Engineer: The target is bacterial NrdH-redoxin, with this sequence: MSPPQNVKKPLLSAGNWANQPPAHRVTLLTKDGCHLCEDARAVVTAACRDTGSEFTEVDITTDSALLRDYANYIPVVFVDGAPWDQLRIDEQRLRNMLG

The starting minibinder is: SPREAIDALARVLRELLDQDPDEFDRRLYRRFRRRARKAARAYRRESRELARILEEIAREAERSRDADRLNRLFMEFYREQMRQ

Here is the predicted structure of the unmutated complex.
């Protein structure tokens, strides 16, 4: 069960922000000319911006192992190093994971 | 090979996800179901768990027109494959 919902948010001040939870790291595997990848990029970019998560995009055509392993599955979203979603990215589920 | 079978299934899933959501292409769903069953047979000797997921994908494709649900089941296959 999650902690009680009545826990107050910390107030913004210099020096007190050190207790903020760590941002997630999101990696999106894509290639050019991929319509699903363009849709995914828009979703992931907005979700990461709105939640303060780090975002990295990797073009799989720059690495033969990535191309071999992921060409039929892209776009692929990794969150904190684990595969999270692919092909058509569920924006609401991603935002819930990152938020 | 099992890899070739799953790659072929993934390609048809991409086609299903690219189609107009207001259109239903019965032939494309039939092809997807056939590919899922073929992939399940290919994985039977390697992993009963992976084969079971692929059989569920084929059954879902028979009774549902929801490509996003098929995609979620396919992601469960991928996660299970990485766990093994």
């Amino acid at each position: 069960m999650s902690p009680p919902q009545n826990v107050k948010k910390p107030l913004l001040s210099a020096g007190n922000w050190a207790n903020q939870p760590p941002a997630h790291r999101v990696t999106l595997l894509t290639k050019d000319g991929c319509h699903l990848c363009e849709d995914a990029r828009a979703v992931v970019t907005a979700a990461c911006r709105d939640t303060g998560s780090e975002f990295t995009e990797v073009d799989i055509t720059t690495d033969s192992a990535l191309l071999r392993d992921y060409a039929n599955y892209i776009p692929v979203v990794f969150v904190d190093g684990a595969p999270w979603d692919q092909l058509r990215i569920d924006e609401q589920r991603l935002r819930n994971m990152l938020g | 090979s099992p890899r070739e079978a799953i790659d072929a299934l993934a390609r048809v899933l991409r086609e299903l996800l690219d189609q107009d959501p207001d259109e239903f292409d019965r032939r494309l769903y039939r092809r997807f179901r056939r590919r899922a069953r073929k992939a399940a047979r290919a994985y039977r000797r390697e992993s009963r768990e992976l084969a079971r997921i692929l059989e569920e994908i084929a059954r879902e494709a028979e009774r549902s027109r929801d490509a996003d649900r098929l995609n979620r089941l396919f992601m469960e296959f991928y996660r299970e494959q990485m766990r093994q």

Analyst: All the structures and outcomes here are model predictions, untested by experiment.

Engineer: Is Arg11Phe/Arg14Met, in the binder's first helix, worth synthesizing if I want tighter predicted binding?

Analyst: No, it is predicted to bind worse than the start. Arg11 only grazes the target's Asn72, while Arg14 hydrogen bonds to the backbone of the target's Ile74. Neither hydrophobic replacement can donate such a bond. The mutant cannot be placed reliably on the target, and the pair does not separate the two effects.

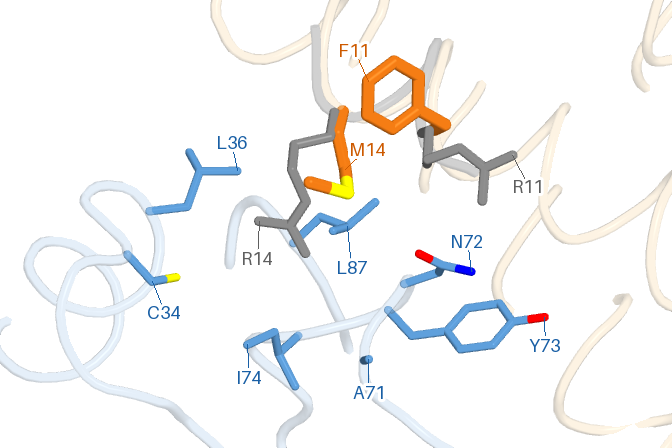
Arg11Phe/Arg14Met near the target's Asn72, Tyr73 and Ile74, with old side chains gray, new ones orange and target residues blue. These views use one predicted model apiece and draw its polar contacts as dashes; only those that persist from model to model count as bonds in the text.

Engineer: Does Arg14Ile alone retain less predicted affinity than the starting design?

Analyst: Yes, it is predicted to retain less, and its binding mode is uncertain. Isoleucine is short and nonpolar, so the likely cost is arginine's hydrogen bond to the target's Ile74 backbone.

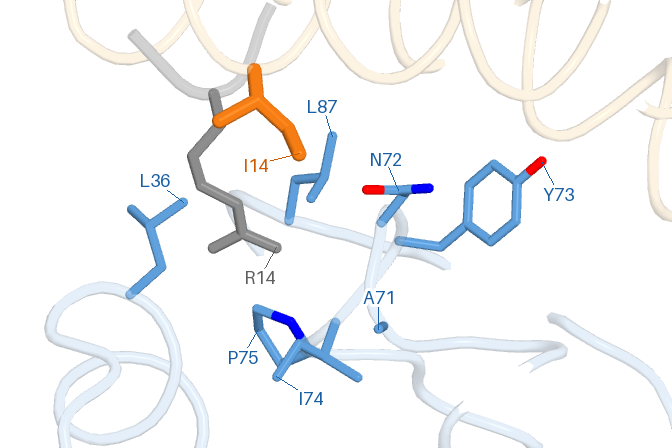
Arg14Ile beside the target's Asn72, Tyr73 and Ile74.

Engineer: In which direction does Asp7Met push binding?

Analyst: Downward, in the prediction. Asp7, also in the first helix, hydrogen bonds to the target's Tyr73. Methionine is a poor substitute for that carboxylate, which may be why no dependable complex emerges.

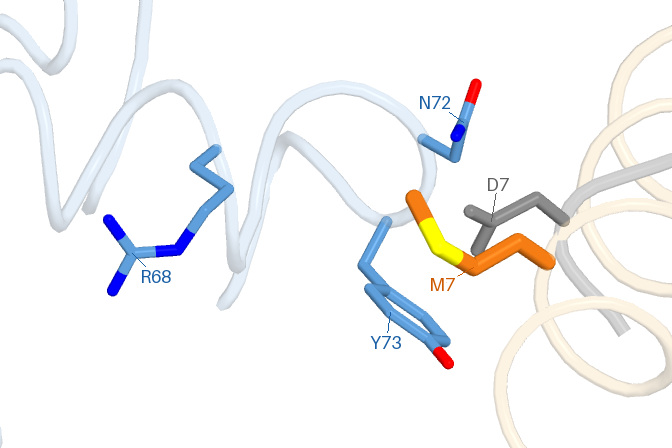
Asp7Met with the target's Arg68, Asn72 and Tyr73.

Engineer: Is Arg11Gln predicted to bind less well than the starting design?

Analyst: No, comparable binding is predicted. Glutamine brushes the target's Asn72 much as arginine does, and the binder's Tyr78 picks up contact with the target's Tyr70. The positive charge seems dispensable here. Without a gain, Arg11 stays.

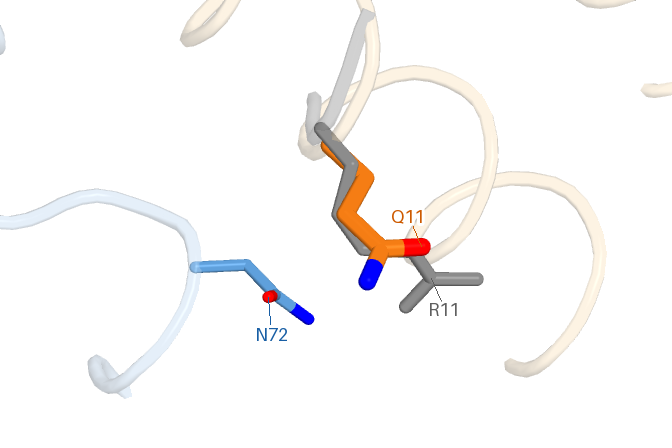
Arg11Gln next to the target's Asn72.

Engineer: Is Met75Leu, in the binder's fourth helix, worth making for tighter predicted binding?

Analyst: Probably not; predicted binding looks unchanged. Met75 lies along the target strand from Pro83 to Gln86. The shorter leucine misses Pro83 but still covers Trp84, Asp85 and Gln86, which appears to be enough. The starting design remains the best so far.

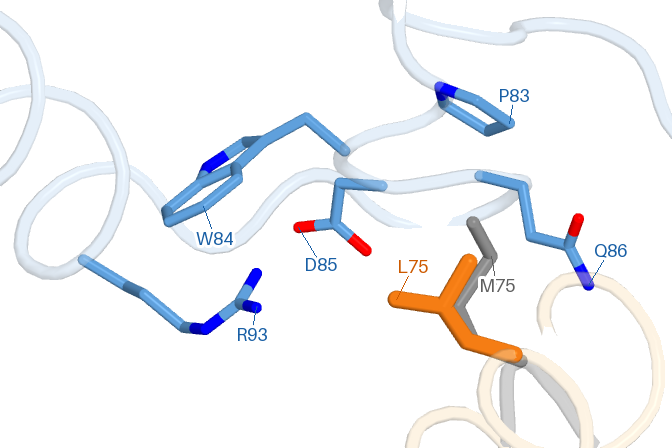
Met75Leu along the target's Pro83, Trp84, Asp85 and Gln86.

Engineer: Does Ala10Tyr lose computed affinity relative to that design?

Analyst: Yes, the model expects a loss. Ala10, in the first helix, nestles against the target's Asn72 and Tyr73. The mutant has no trustworthy placement, but a plausible reading is that an aromatic ring cannot fit where a methyl group sits.

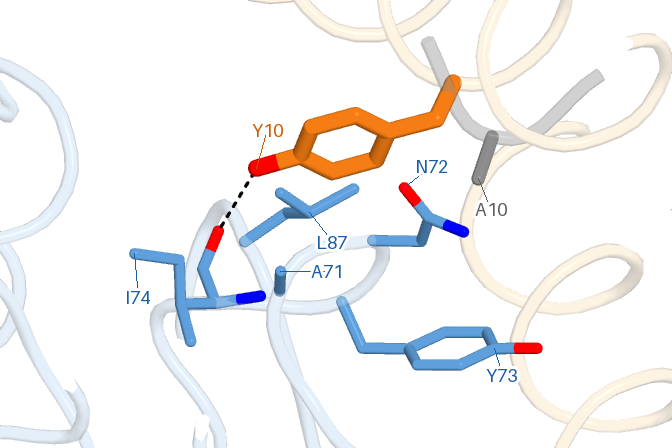
Ala10Tyr with the target's Asn72, Tyr73 and Leu87.

Engineer: Which way does Tyr78Met move binding?

Analyst: Sharply upward, by prediction. Tyr78, in the fourth helix, rests against the target's Pro83, whereas methionine meets the target's Tyr73. A flexible, sulfur-containing chain suits an aromatic face and may settle there more easily than a rigid ring. This becomes the best design so far, and Met78 carries forward.

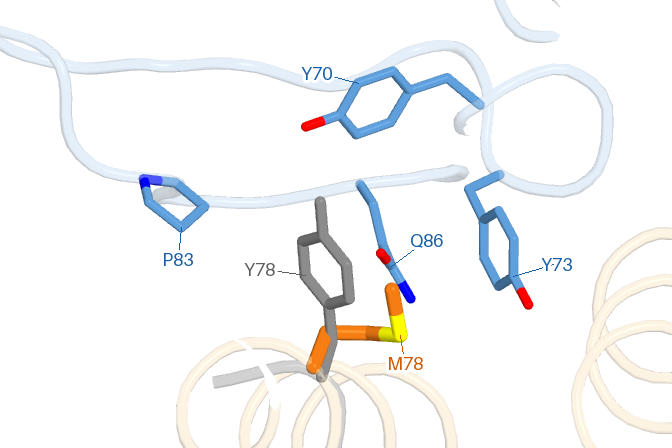
Tyr78Met among the target's Tyr70, Tyr73, Pro83 and Gln86.

Engineer: Is Ile6Phe expected to bind less well than that design?

Analyst: Yes, it is predicted to bind much more weakly. Ile6, in the first helix, only skims the target's Tyr73, and phenylalanine presses against it. Contacts also appear between the fourth helix and the target's Gln86, Arg93 and Pro83, but the binder's Ala10 loses the target's Asn72. The ring may shift the helices out of their preferred fit, so added contact need not help.

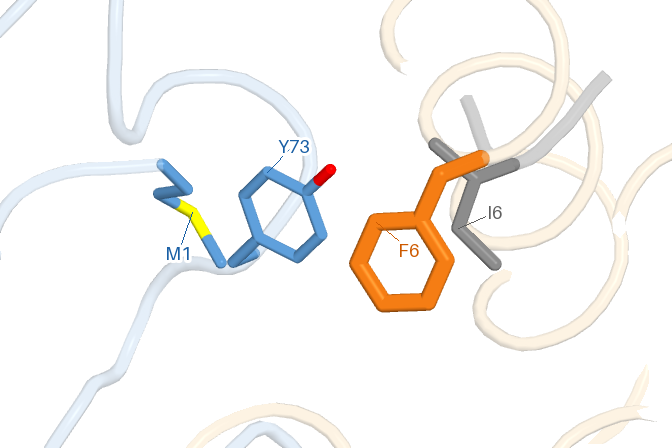
Ile6Phe near the target's Tyr73 and Met1.

Engineer: Would Asp68Tyr be worth synthesizing to improve predicted affinity?

Analyst: Probably not; it is modelled as binding about the same, so Asp68 stays. This fourth-helix aspartate forms a salt bridge with the target's Arg88. Tyrosine lies against that arginine instead, and the binder's Asp18 takes up a salt bridge to it, while the binder's Asn71 exchanges its hydrogen bond to the Arg88 backbone for one to the target's Gln86. These and other shifts seem to balance.

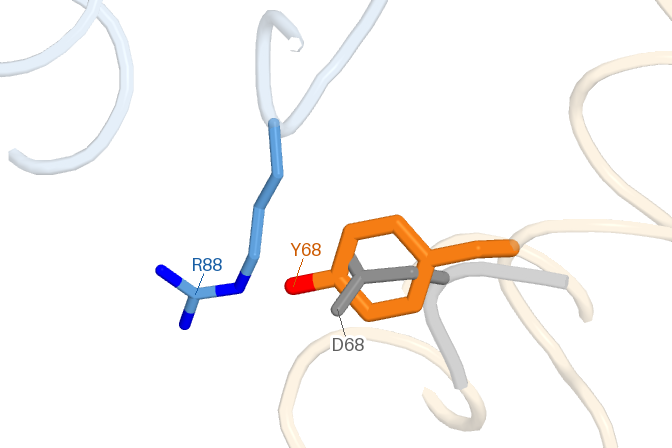
Asp68Tyr beside the target's Arg88.

Engineer: Does Phe74Ile/Met75Lys retain less modelled affinity than the best design so far?

Analyst: Yes, far less is predicted. In the fourth helix, Phe74 sits against the target's Tyr73, but isoleucine only just reaches the target's Gln86. Lys75 gains a salt bridge with the target's Asp85 while giving up methionine's broad coverage of that strand. The charge pair apparently cannot repay the lost packing, though neither mutation can be blamed alone.

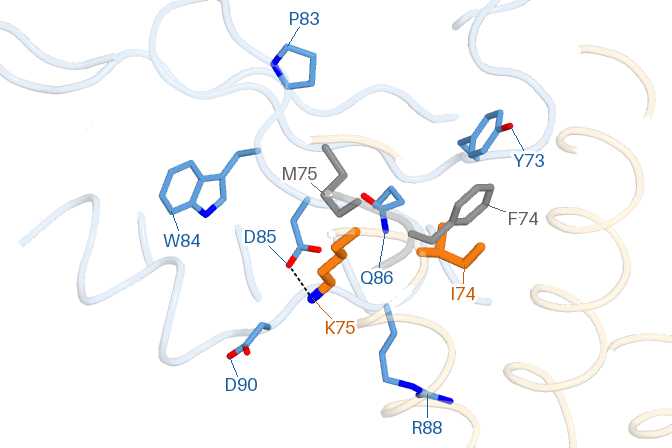
Phe74Ile/Met75Lys with the target's Tyr73 and its strand from Pro83 to Gln86.

Engineer: In which direction does Met82Leu push binding?

Analyst: The prediction points downward. Met82, at the end of the fourth helix, touches the target's Tyr70 and Pro83. Leucine keeps Pro83 but exchanges Tyr70 for the target's Met1. Its shorter, branched shape may fit this edge less well.

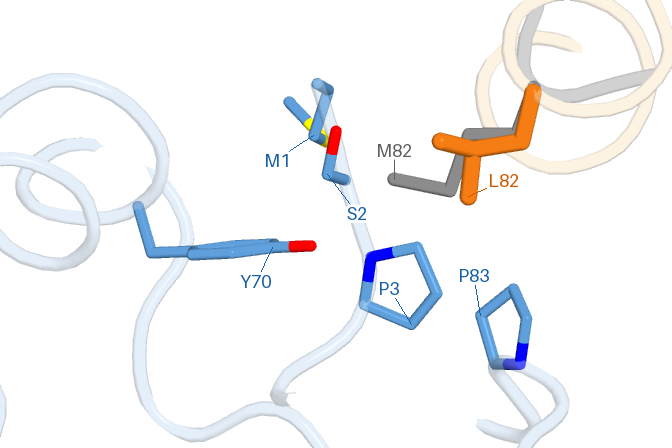
Met82Leu near the target's Met1, Tyr70 and Pro83.

Engineer: Is weaker binding predicted for Ala10Ile?

Analyst: Yes, weaker binding is predicted. Isoleucine keeps alanine's contacts and adds the target's Leu87, and the binder's Met78 reaches the target's Tyr70. However, the binder's Arg3 and Asp7 lose their hydrogen bonds to the target's Asp69 backbone and Tyr73, respectively. The extra bulk probably props the first helix away from those partners.

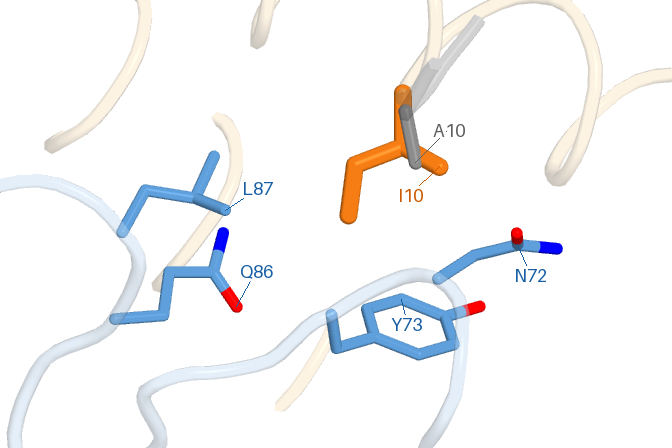
Ala10Ile against the target's Asn72, Tyr73 and Leu87.

Engineer: Is Met78Ala worth making for tighter predicted binding?

Analyst: No, it is predicted to bind far worse. Alanine cannot reach the target's Tyr73 and finds no lasting partner, and the binder's Ala10 also loses the target's Asn72. This suggests that methionine's advantage over tyrosine comes from filling the space well, beyond simply removing a ring.

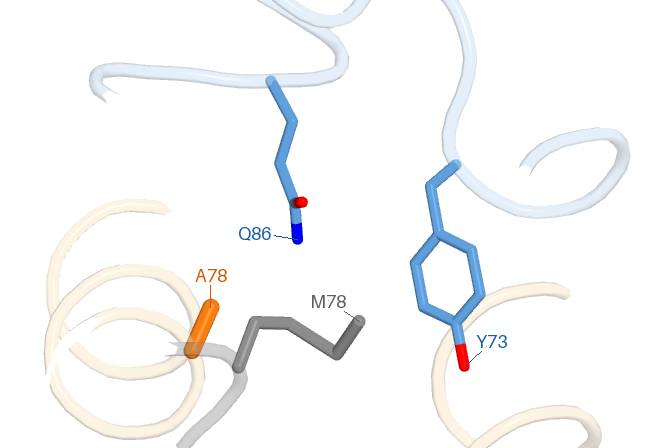
Met78Ala with the target's Tyr73 and Gln86.

Engineer: Does Ala10Lys/Arg72Asn hold less computed affinity than the best design so far?

Analyst: Yes, much less in the model, with no reliable bound arrangement. The binder's Arg72, in the fourth helix, has no persistent target contact to lose, while lysine brings length and charge into alanine's snug spot by the target's Asn72 and Tyr73. Crowding would fit the other enlargements at position 10, but the pair does not establish that.

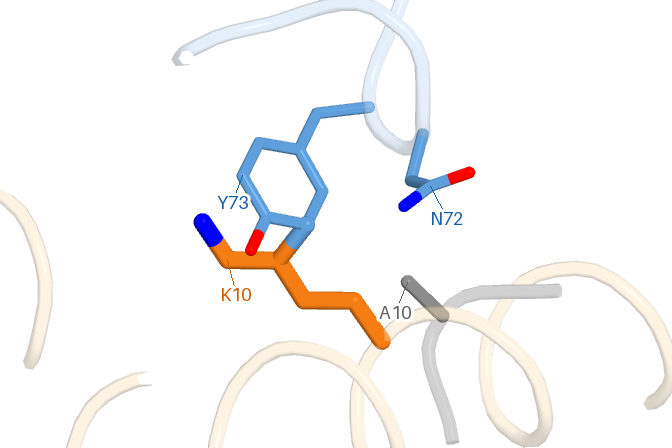
Ala10Lys beside the target's Asn72 and Tyr73.

Engineer: Which way does Asp18Glu move binding?

Analyst: Upward, according to the prediction. Asp18, at the end of the first helix, contacts the target's His35, while glutamate lies against the target's Leu36. The charge is unchanged, so the extra methylene may supply better reach and some nonpolar surface for the leucine. Glu18 joins Met78 in the best design so far.

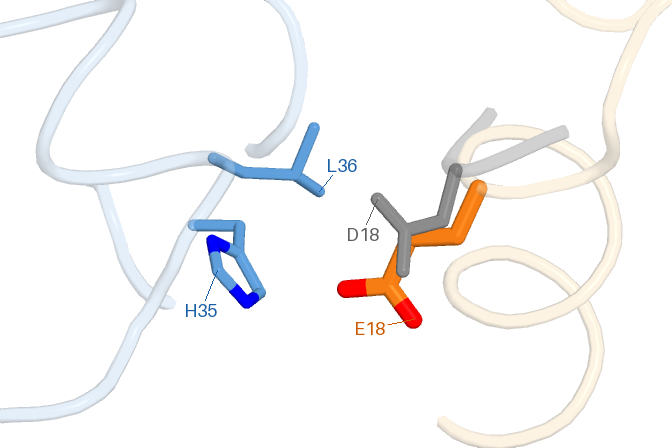
Asp18Glu near the target's His35 and Leu36.

Engineer: Is Ser64Thr/Met75Phe predicted to bind less well than that?

Analyst: No, better binding is expected, and both mutations carry forward. Position 64 is in a binder loop and makes no stable target contact as serine or threonine. Phe75 covers the same target stretch as methionine, Pro83 to Gln86, perhaps more snugly with its flat ring. The binder's Ile6 now meets the target's Tyr73, while its Arg79 loses a hydrogen bond to the target's Trp84 backbone. The gain belongs to the pair, since neither mutation appears alone.

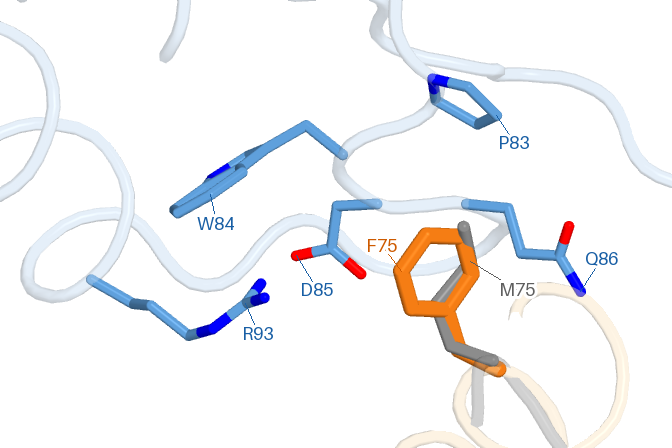
Met75Phe over the target's Pro83, Trp84, Asp85 and Gln86.

Engineer: Is Met82Lys worth synthesizing on that background?

Analyst: Probably not; computed binding is about level, so Met82 stays. Methionine and lysine both touch the target's Pro83. Given leucine's earlier decline, a long unbranched chain may matter more here than an uncharged tip.

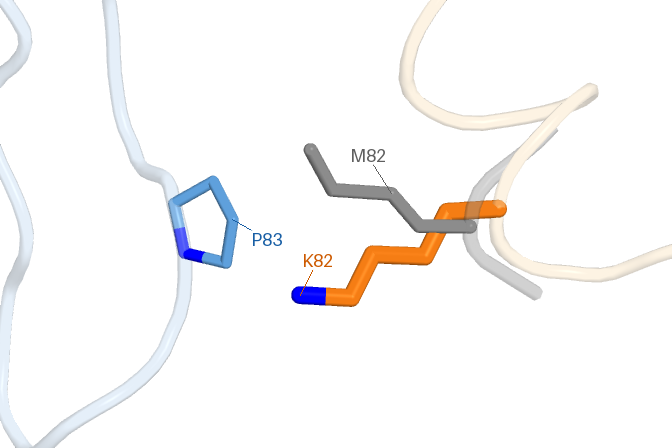
Met82Lys next to the target's Pro83.

Engineer: Does Ile6Leu/Phe75Met retain less modelled affinity than the best design so far?

Analyst: Yes, it is predicted to retain less. Leu6 has only a glancing contact with the target's Tyr73, where isoleucine sits firmly. Met75 keeps the target's Asp85 and Gln86 but loses Pro83 and Trp84. Packing thins at both sites, so either or both could be responsible.

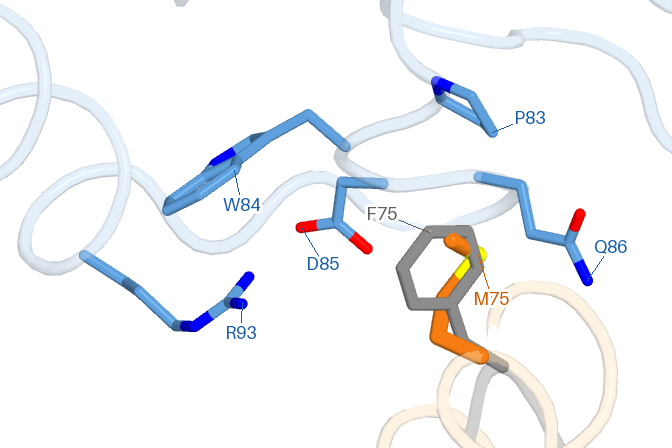
Phe75Met along the target's strand from Pro83 to Gln86.

Engineer: In which direction does Ala10Gly push binding?

Analyst: Downward, in the model. Glycine loses the target's Tyr73 and scarcely reaches its Asn72. The binder's Arg3 and Arg11 also lose hydrogen bonds to the target's Asp69 backbone and Asn72, respectively. Glycine probably leaves a gap and loosens the helix, so alanine seems to be the size that fits.

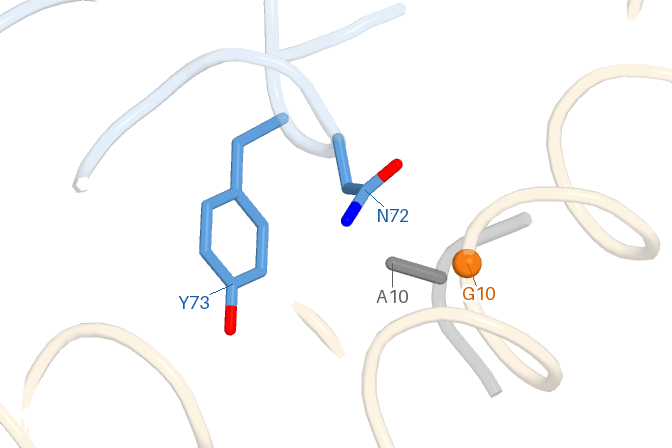
Ala10Gly with the target's Asn72 and Tyr73.

Engineer: Which design is best overall?

Analyst: The one carrying Asp18Glu/Ser64Thr/Met75Phe/Tyr78Met, which has a confidently modelled interface and is predicted to bind far better than the start. Its sequence is: SPREAIDALARVLRELLEQDPDEFDRRLYRRFRRRARKAARAYRRESRELARILEEIAREAERTRDADRLNRLFFEFMREQMRQ

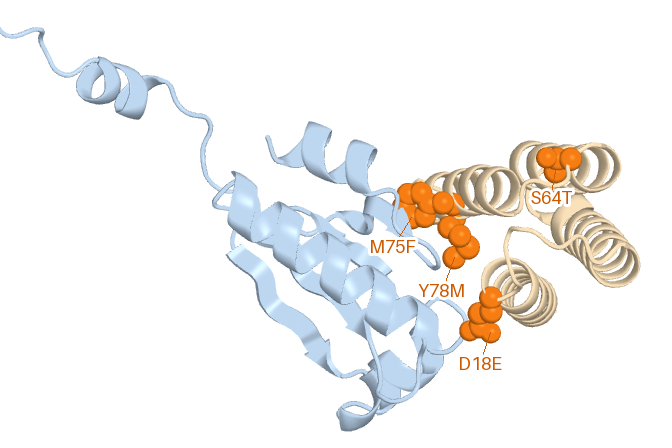
The final complex, with the target pale blue, the binder pale orange and side chains that differ from the start as orange spheres.

Engineer: What does this target want from a binder?

Analyst: The predictions favor close nonpolar packing around the target's Tyr73, from the binder's Ile6, Ala10, Phe74 and especially Met78. They also favor a broad hydrophobic side chain at binder position 75 over the target's Pro83 to Gln86 strand, with phenylalanine in the best design. The binder's Leu13 and Leu17 cover the target's Leu87, though neither is varied here.

Among polar binder residues, the predictions favor Asp7 bonding to the target's Tyr73, Arg14 reaching the target's loop backbone at Asn72 and Ile74, and Glu18 beside the target's Leu36. The binder's Asp68 and Asn71 hold the target's Arg88. There is latitude for glutamine at binder position 11, tyrosine at 68 and lysine at 82.

The predictions disfavor moving away from alanine at binder position 10, hydrophobic replacements at 7 or 14, phenylalanine at 6, alanine at 78, leucine at 82, and trading the packing at 74 and 75 for a salt bridge.